Scientist: This site on the Ycf34 family protein mixes a largely polar helix, greasy strands and loops with exposed backbone. How can a nanobody cover the nonpolar surface while satisfying the polar groups beside it?

The target is: MCICVNCAYVDRCQTYHTVETVHQQPHLSEEPDFEPVHPLINVNLYDHGQGMEWDVVGCESFTEETGRWARLRPGELIPT

The starting nanobody, numbered sequentially rather than by an antibody scheme, is: EVQLVESGGGLVQAGGSLRLSCVASGIILGDGLHAWYRQPPGNERDWVATIVLHIAVDADSVKGRFTVSRDNAKNTLYLQMNSLEPEDTATYYCWDQDNNIWGQGTLVTVSS

Co-folded model of the target and the binder:
Amino acid sequence: MCICVNCAYVDRCQTYHTVETVHQQPHLSEEPDFEPVHPLINVNLYDHGQGMEWDVVGCESFTEETGRWARLRPGELIPT
Amino acid sequence: EVQLVESGGGLVQAGGSLRLSCVASGIILGDGLHAWYRQPPGNERDWVATIVLHIAVDADSVKGRFTVSRDNAKNTLYLQMNSLEPEDTATYYCWDQDNNIWGQGTLVTVSS
Repeated sequence: MCICVNCAYVDRCQTYHTVETVHQQPHLSEEPDFEPVHPLINVNLYDHGQGMEWDVVGCESFTEETGRWARLRPGELIPT
Repeated sequence: EVQLVESGGGLVQAGGSLRLSCVASGIILGDGLHAWYRQPPGNERDWVATIVLHIAVDADSVKGRFTVSRDNAKNTLYLQMNSLEPEDTATYYCWDQDNNIWGQGTLVTVSS
């Protein structure tokens, strides 16, 4: 699970916006304006390499706001 | 029509370098997800590297030796391959995620 769902920057973060593209998920914002410092991305492949899961497992810009994604999208399932 | 065309493959000695190109027509690559794969002779197609927006990730087998990039002015995806090894011998393909389109491939042969 990506740490970004509990980050204060999740809806402004250029890295999380990229993760949404990789996972073919809707974007929280179409114009993210925050470039994080040193996001650490773990890449897992599935579907014979044509499917990718990007998991941000660390980030020097991480600013904890537990539940921020869920507050922005009430009633929706948190992306895995 | 939507088409990806790879070029730049050839025969190269171990330790050498090549730059592959993948020119897109009928679509604009933009900031979308584009990737390089390779198929070694007699083996399955393996992931090599992916670029999306300006973030690039690569497979462990090529880490530090290959660099994926995109030139949106030329609508072209690149793969810079350095420190080539015989194990890098394969047909290299580019892939566009949004349309699920593959190129025809370009053969790279690395001799020892």

Colleague: The structures here are modeled, so every effect on binding is a prediction, not a measurement. Each trial is built on, and compared with, the current lead.

Scientist: In the binder's CDR3, Gln97 rests against target Gln24. What's your best estimate: does Q97R strengthen, weaken or preserve binding?

Colleague: Strengthens, by this estimate, so it joins the current lead. Arg97 touches target Val22 and Gln24 and hydrogen-bonds to the backbone of Thr21 and Val22. Its long side chain probably brings donors within reach of the helix's carbonyl oxygens.

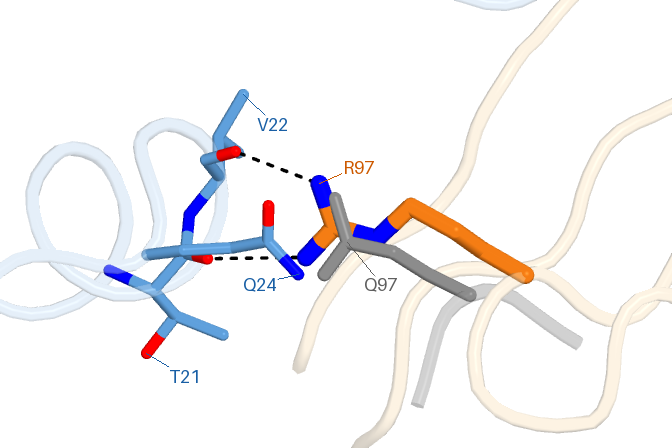
Q97R beside target Thr21, Val22 and Gln24, with the old side chain gray, the new one orange and target residues blue. Dashes in these pictures mark polar contacts in a single prediction; the text goes by what most predictions agree on, which may be fewer bonds.

Scientist: Binder Val57, in CDR2, meets target Ile41, Val43 and Trp54. Is V57I something I'd regret ordering?

Colleague: Probably; predicted binding gets worse, so valine stays. Isoleucine meets the same residues, and the contacts don't explain the loss.

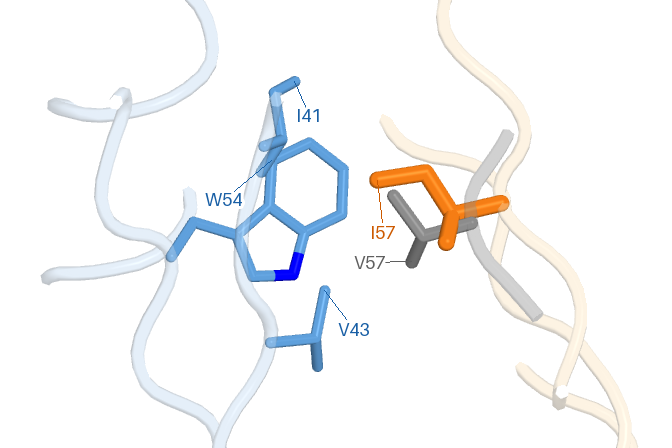
V57I with target Ile41, Val43 and Trp54.

Scientist: Binder Leu33, in CDR1, leans on target Val22. What's L33F likely to do to binding?

Colleague: Enhance it, the prediction says, and the replacement is kept. Phe33 retains target Val22 and also reaches Met52, so the broader ring plausibly bridges nonpolar surfaces on helix and strand.

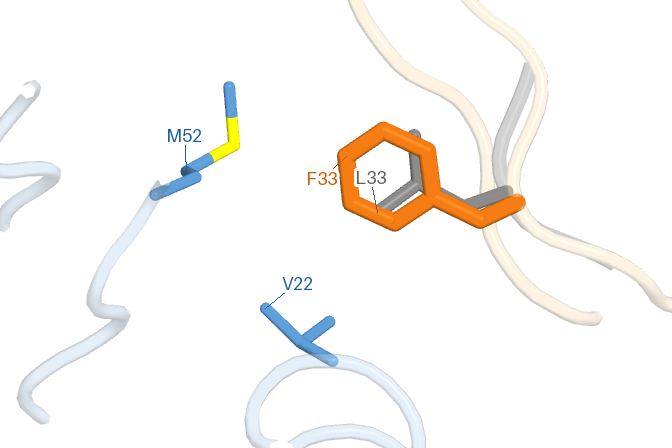
L33F with target Val22 and Met52.

Scientist: Alongside that ring, binder Val52 in CDR2 contacts target Thr18, Thr21, Val22 and Trp54. Does F33Y/V52T strengthen or weaken the complex?

Colleague: It greatly weakens the modeled complex, and neither is kept. No reliable binding arrangement emerges, so I can't describe new contacts. Both replacements introduce hydroxyls that may be costly to bury, but their effects can't be separated.

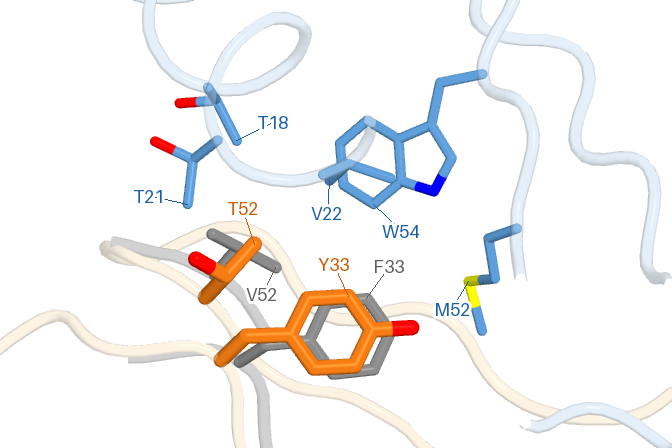
F33Y/V52T with target Thr18, Thr21, Val22, Met52 and Trp54.

Scientist: Binder Ile55, in CDR2, lies against target Thr15, Thr18 and Trp54, while binder Arg97 holds the helix backbone. How would you estimate binding changes with I55R/R97H?

Colleague: It weakens sharply, by this estimate, so the current lead stands. Arg55 hydrogen-bonds to target Thr15, forms a salt bridge with Glu35, and touches Thr18, Pro39, Ile41 and Trp54. Binder Asn100 also gains a hydrogen bond to target Gln50. But His97 only grazes target Gln24 and Gln50. Losing the backbone bonds may outweigh those gains, though either replacement could be harmful.

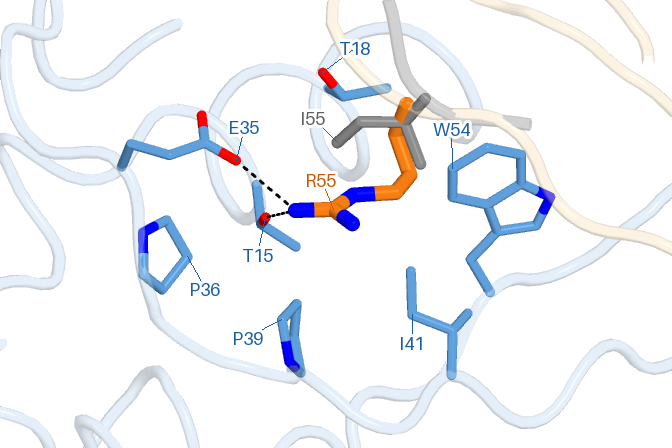
I55R with target Thr15, Thr18, Glu35, Pro39, Ile41 and Trp54.

Scientist: Besides bonding to backbone, binder Arg97 touches target Val22 and Gln24. Would I regret ordering R97Y?

Colleague: Probably; computed binding gets far worse, and arginine stays. Tyr97 hydrogen-bonds to target Gln24 but loses the backbone bonds. A rigid ring with one hydroxyl seems a poor substitute for arginine's flexible reach and multiple donors.

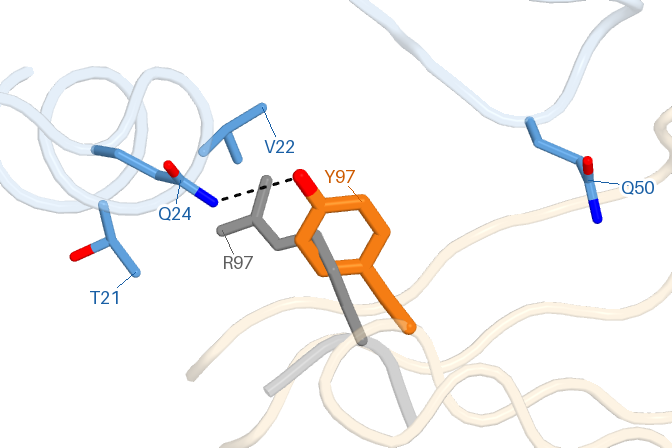
R97Y with target Thr21, Val22, Gln24 and Gln50.

Scientist: Binder Val52 sits against the target's helix and Trp54, and Asn100 in CDR3 just brushes target Gln50. What's V52Y/N100S likely to do?

Colleague: Diminish predicted binding greatly, so both are dropped. The nanobody shifts, Tyr52 touches only target Val22, and Ser100 has no lasting contact. Binder Ile55 loses target Thr15 and Thr18, and binder Trp47 loses target Val43. Tyrosine may be too bulky here, although this pair doesn't isolate it.

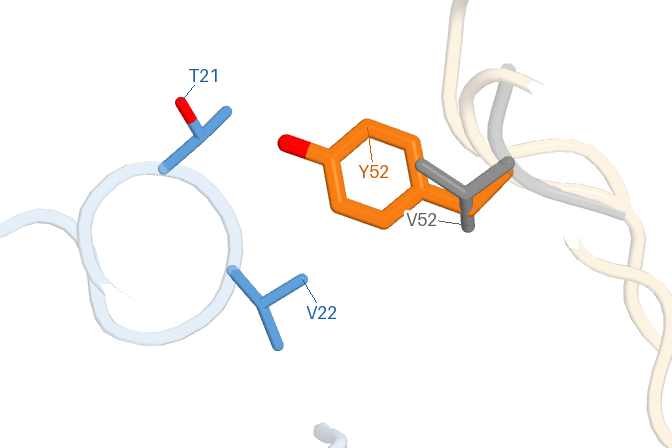
V52Y with target Thr21 and Val22, the old binder overlaid on the new pose.

Scientist: Back at binder Arg97, with its bonds to target Thr21 and Val22, does R97L strengthen or weaken the complex?

Colleague: Weakens it severely in the prediction, so it's set aside. Leu97 finds no stable partner, and binder Trp102 loses target Gln50. Leucine's side chain cannot donate hydrogen bonds, which probably matters here.

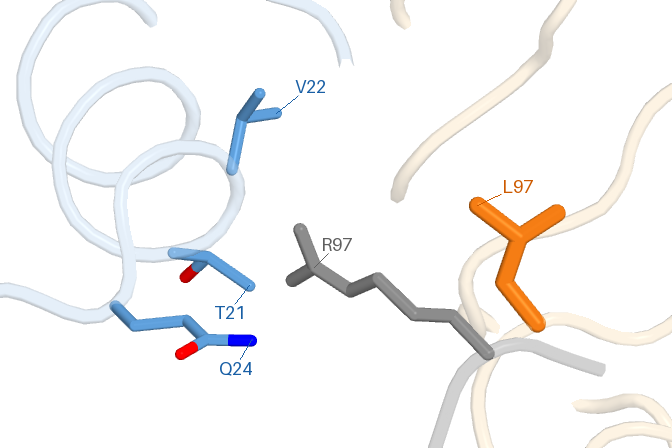
R97L with target Thr21, Val22 and Gln24.

Scientist: Binder Ile55 still spans target Thr15, Thr18 and Trp54. Could you estimate the effect of I55F?

Colleague: Much weaker binding, by this estimate; isoleucine stays. Phe55 keeps only target Trp54. Binder Tyr37 gains backbone bonds to target His48 and Gln50, and binder Trp47 trades target Val43 for Gly49, but binder Val57 and Trp102 lose target Trp54 and Gln50, respectively. The flat ring may fit the helix less well than a branched chain, unsettling its neighbors.

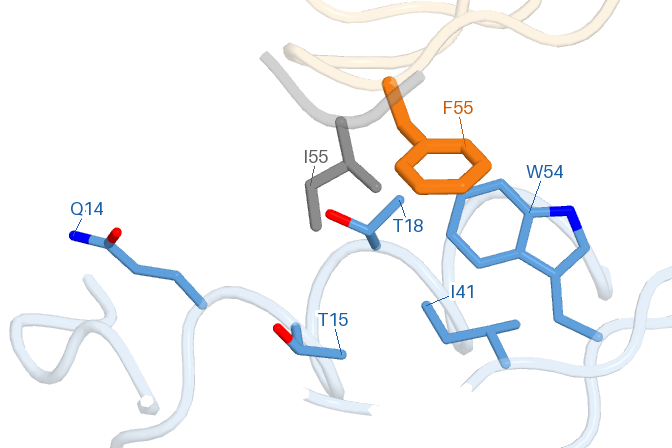
I55F with target Gln14, Thr15, Thr18, Ile41 and Trp54.

Scientist: R97T puts a small polar residue where binder Arg97 meets the helix backbone. Is that an order I'd regret?

Colleague: Probably; binding is expected to be much worse, so the current lead is unchanged. Thr97 makes no persistent contact, binder Val52 loses target Thr21, and binder Trp102 loses target Gln50. Polarity without reach seems insufficient.

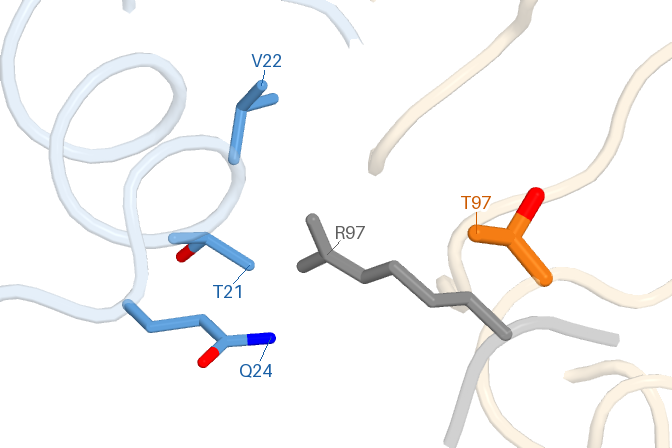
R97T with target Thr21, Val22 and Gln24.

Scientist: Binder Trp95, in CDR3, rests on target Gln50. What's W95S likely to do?

Colleague: Diminish modeled binding considerably, so tryptophan stays. Ser95 no longer engages the target, binder Arg97 loses its backbone bonds, and binder Val52 loses target Val22. New contacts, from binder Thr50 to target Trp54 and from binder Leu53 and His54 to target Gln14, don't compensate. The large ring may help position CDR3.

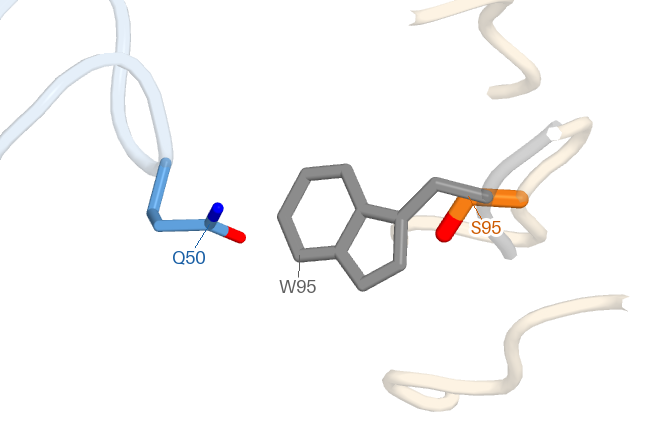
W95S with target Gln50.

Scientist: In the current lead, binder Val57 touches target Val43 and Trp54. Does V57P strengthen or weaken the complex?

Colleague: Weakens it greatly, as computed, and it isn't kept. Proline has the same partners, so contacts offer no explanation. Its constrained backbone and missing amide hydrogen might strain CDR2; with the isoleucine result, this suggests a narrow tolerance for shape.

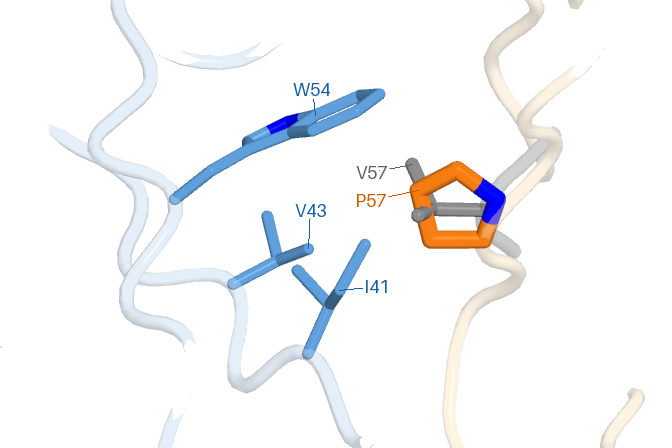
V57P with target Ile41, Val43 and Trp54.

Scientist: Binder Val52 nestles among target Thr18, Thr21, Val22 and Trp54. What's your best estimate for V52I?

Colleague: Far weaker binding, by this estimate, so valine remains. Ile52 keeps those partners, but binder Ile55 loses target Thr15. Even one extra carbon may crowd this spot and displace a neighbor.

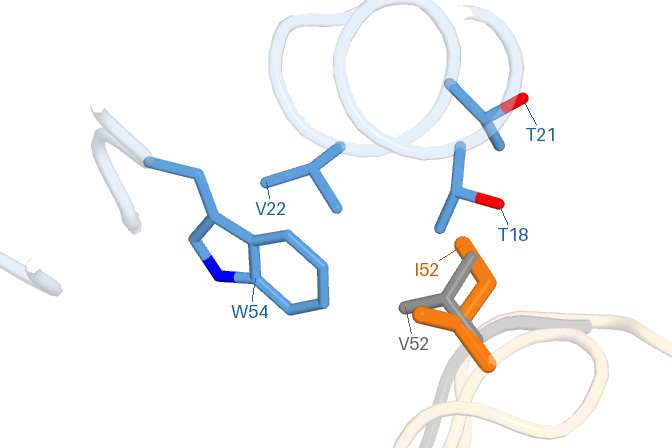
V52I with target Thr18, Thr21, Val22 and Trp54.

Scientist: Binder Leu53, in CDR2, only skims target Thr18. Would I regret ordering L53E?

Colleague: No, predicted binding improves, and it enters the current lead. Glu53 hydrogen-bonds to target His17, Thr18 and Thr21, plus the Thr18 backbone, while lying against His17 and Thr18. Binder Ile55 also gains target Ile41. A carboxylate probably suits this cluster of donors, which leucine cannot satisfy.

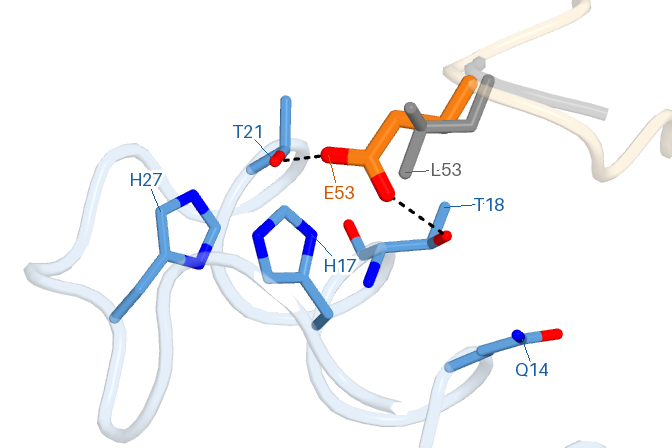
L53E with target Gln14, His17, Thr18, Thr21 and His27.

Scientist: Neither binder His34 in CDR1 nor Ala56 in CDR2 touches the target consistently. What's H34D/A56S likely to do?

Colleague: Enhance binding, in the prediction, so both are carried forward. Neither new residue makes lasting contact either. Elsewhere, binder Tyr37 gains backbone bonds to target His48 and Gln50, and binder Val57 reaches target Met52. Binder Tyr37, Trp47 and Trp102 stop resting against target Gly49, Val43 and Gln50, respectively. The benefit looks indirect, and neither replacement can claim it alone.

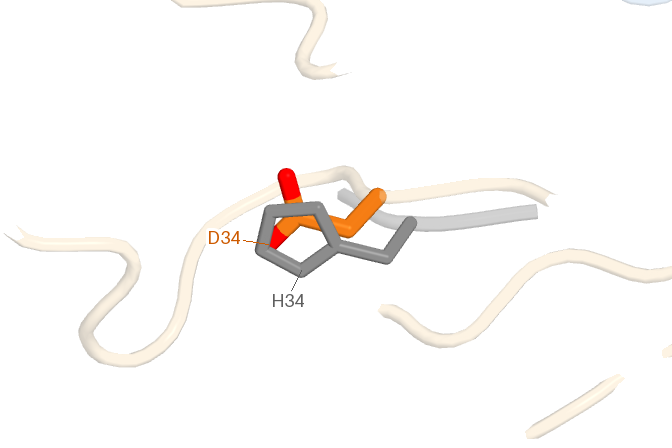
H34D, with no target residue near enough to draw.

Scientist: Binder Thr50, in CDR2, touches target Met52, while binder Arg97 bonds to the helix backbone and meets target Gln24. Does T50D/R97I strengthen or weaken the complex?

Colleague: It greatly weakens the predicted complex, and both are dropped. The nanobody shifts. Asp50 touches target Met52 and Trp54, hydrogen-bonding to the latter, while Ile97 merely grazes Met52. Binder Trp47 and Val57 gain target Val43 and Ile41, but binder Tyr37 loses its new bonds and Glu53 no longer lies against target His17. Losing arginine fits the earlier pattern, though Asp50's share is unknown.

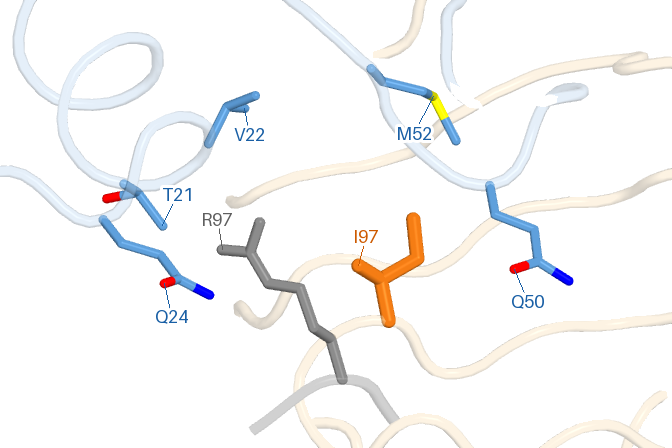
R97I with target Thr21, Val22, Gln24, Gln50 and Met52.

Scientist: Which design comes out best overall?

Colleague: The one carrying L33F/H34D/L53E/A56S/Q97R. Its interface is confidently modeled, and it is predicted to bind far better than the start.

Its sequence is: EVQLVESGGGLVQAGGSLRLSCVASGIILGDGFDAWYRQPPGNERDWVATIVEHISVDADSVKGRFTVSRDNAKNTLYLQMNSLEPEDTATYYCWDRDNNIWGQGTLVTVSS

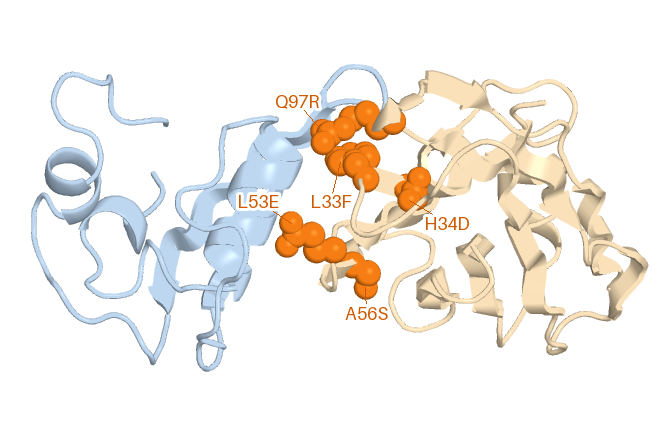
The whole final complex, with the target pale blue, the binder pale orange and side chains that differ from the start as orange spheres.

Scientist: So what does this target want from a binder?

Colleague: The predictions favor polar partners for its helix: binder Arg97 donating to the backbone, and Glu53 accepting from histidine and threonines. They also favor closely fitted nonpolar side chains, with binder Phe33 bridging target Val22 and Met52, and binder Val52, Ile55 and Val57 surrounding target Trp54. At the target's loop, binder Trp95 meets Gln50 and framework Tyr37 bonds to backbone, while framework Trp47 covers target Leu45 and Met52; those framework roles rest on contacts alone. Binder Asp34 and Ser56 are favored as a pair.

The predictions argue against replacing binder Arg97, shrinking Trp95 to serine, enlarging positions 52, 55 or 57, putting proline at 57, or adding hydroxyls at 33 and 52 together.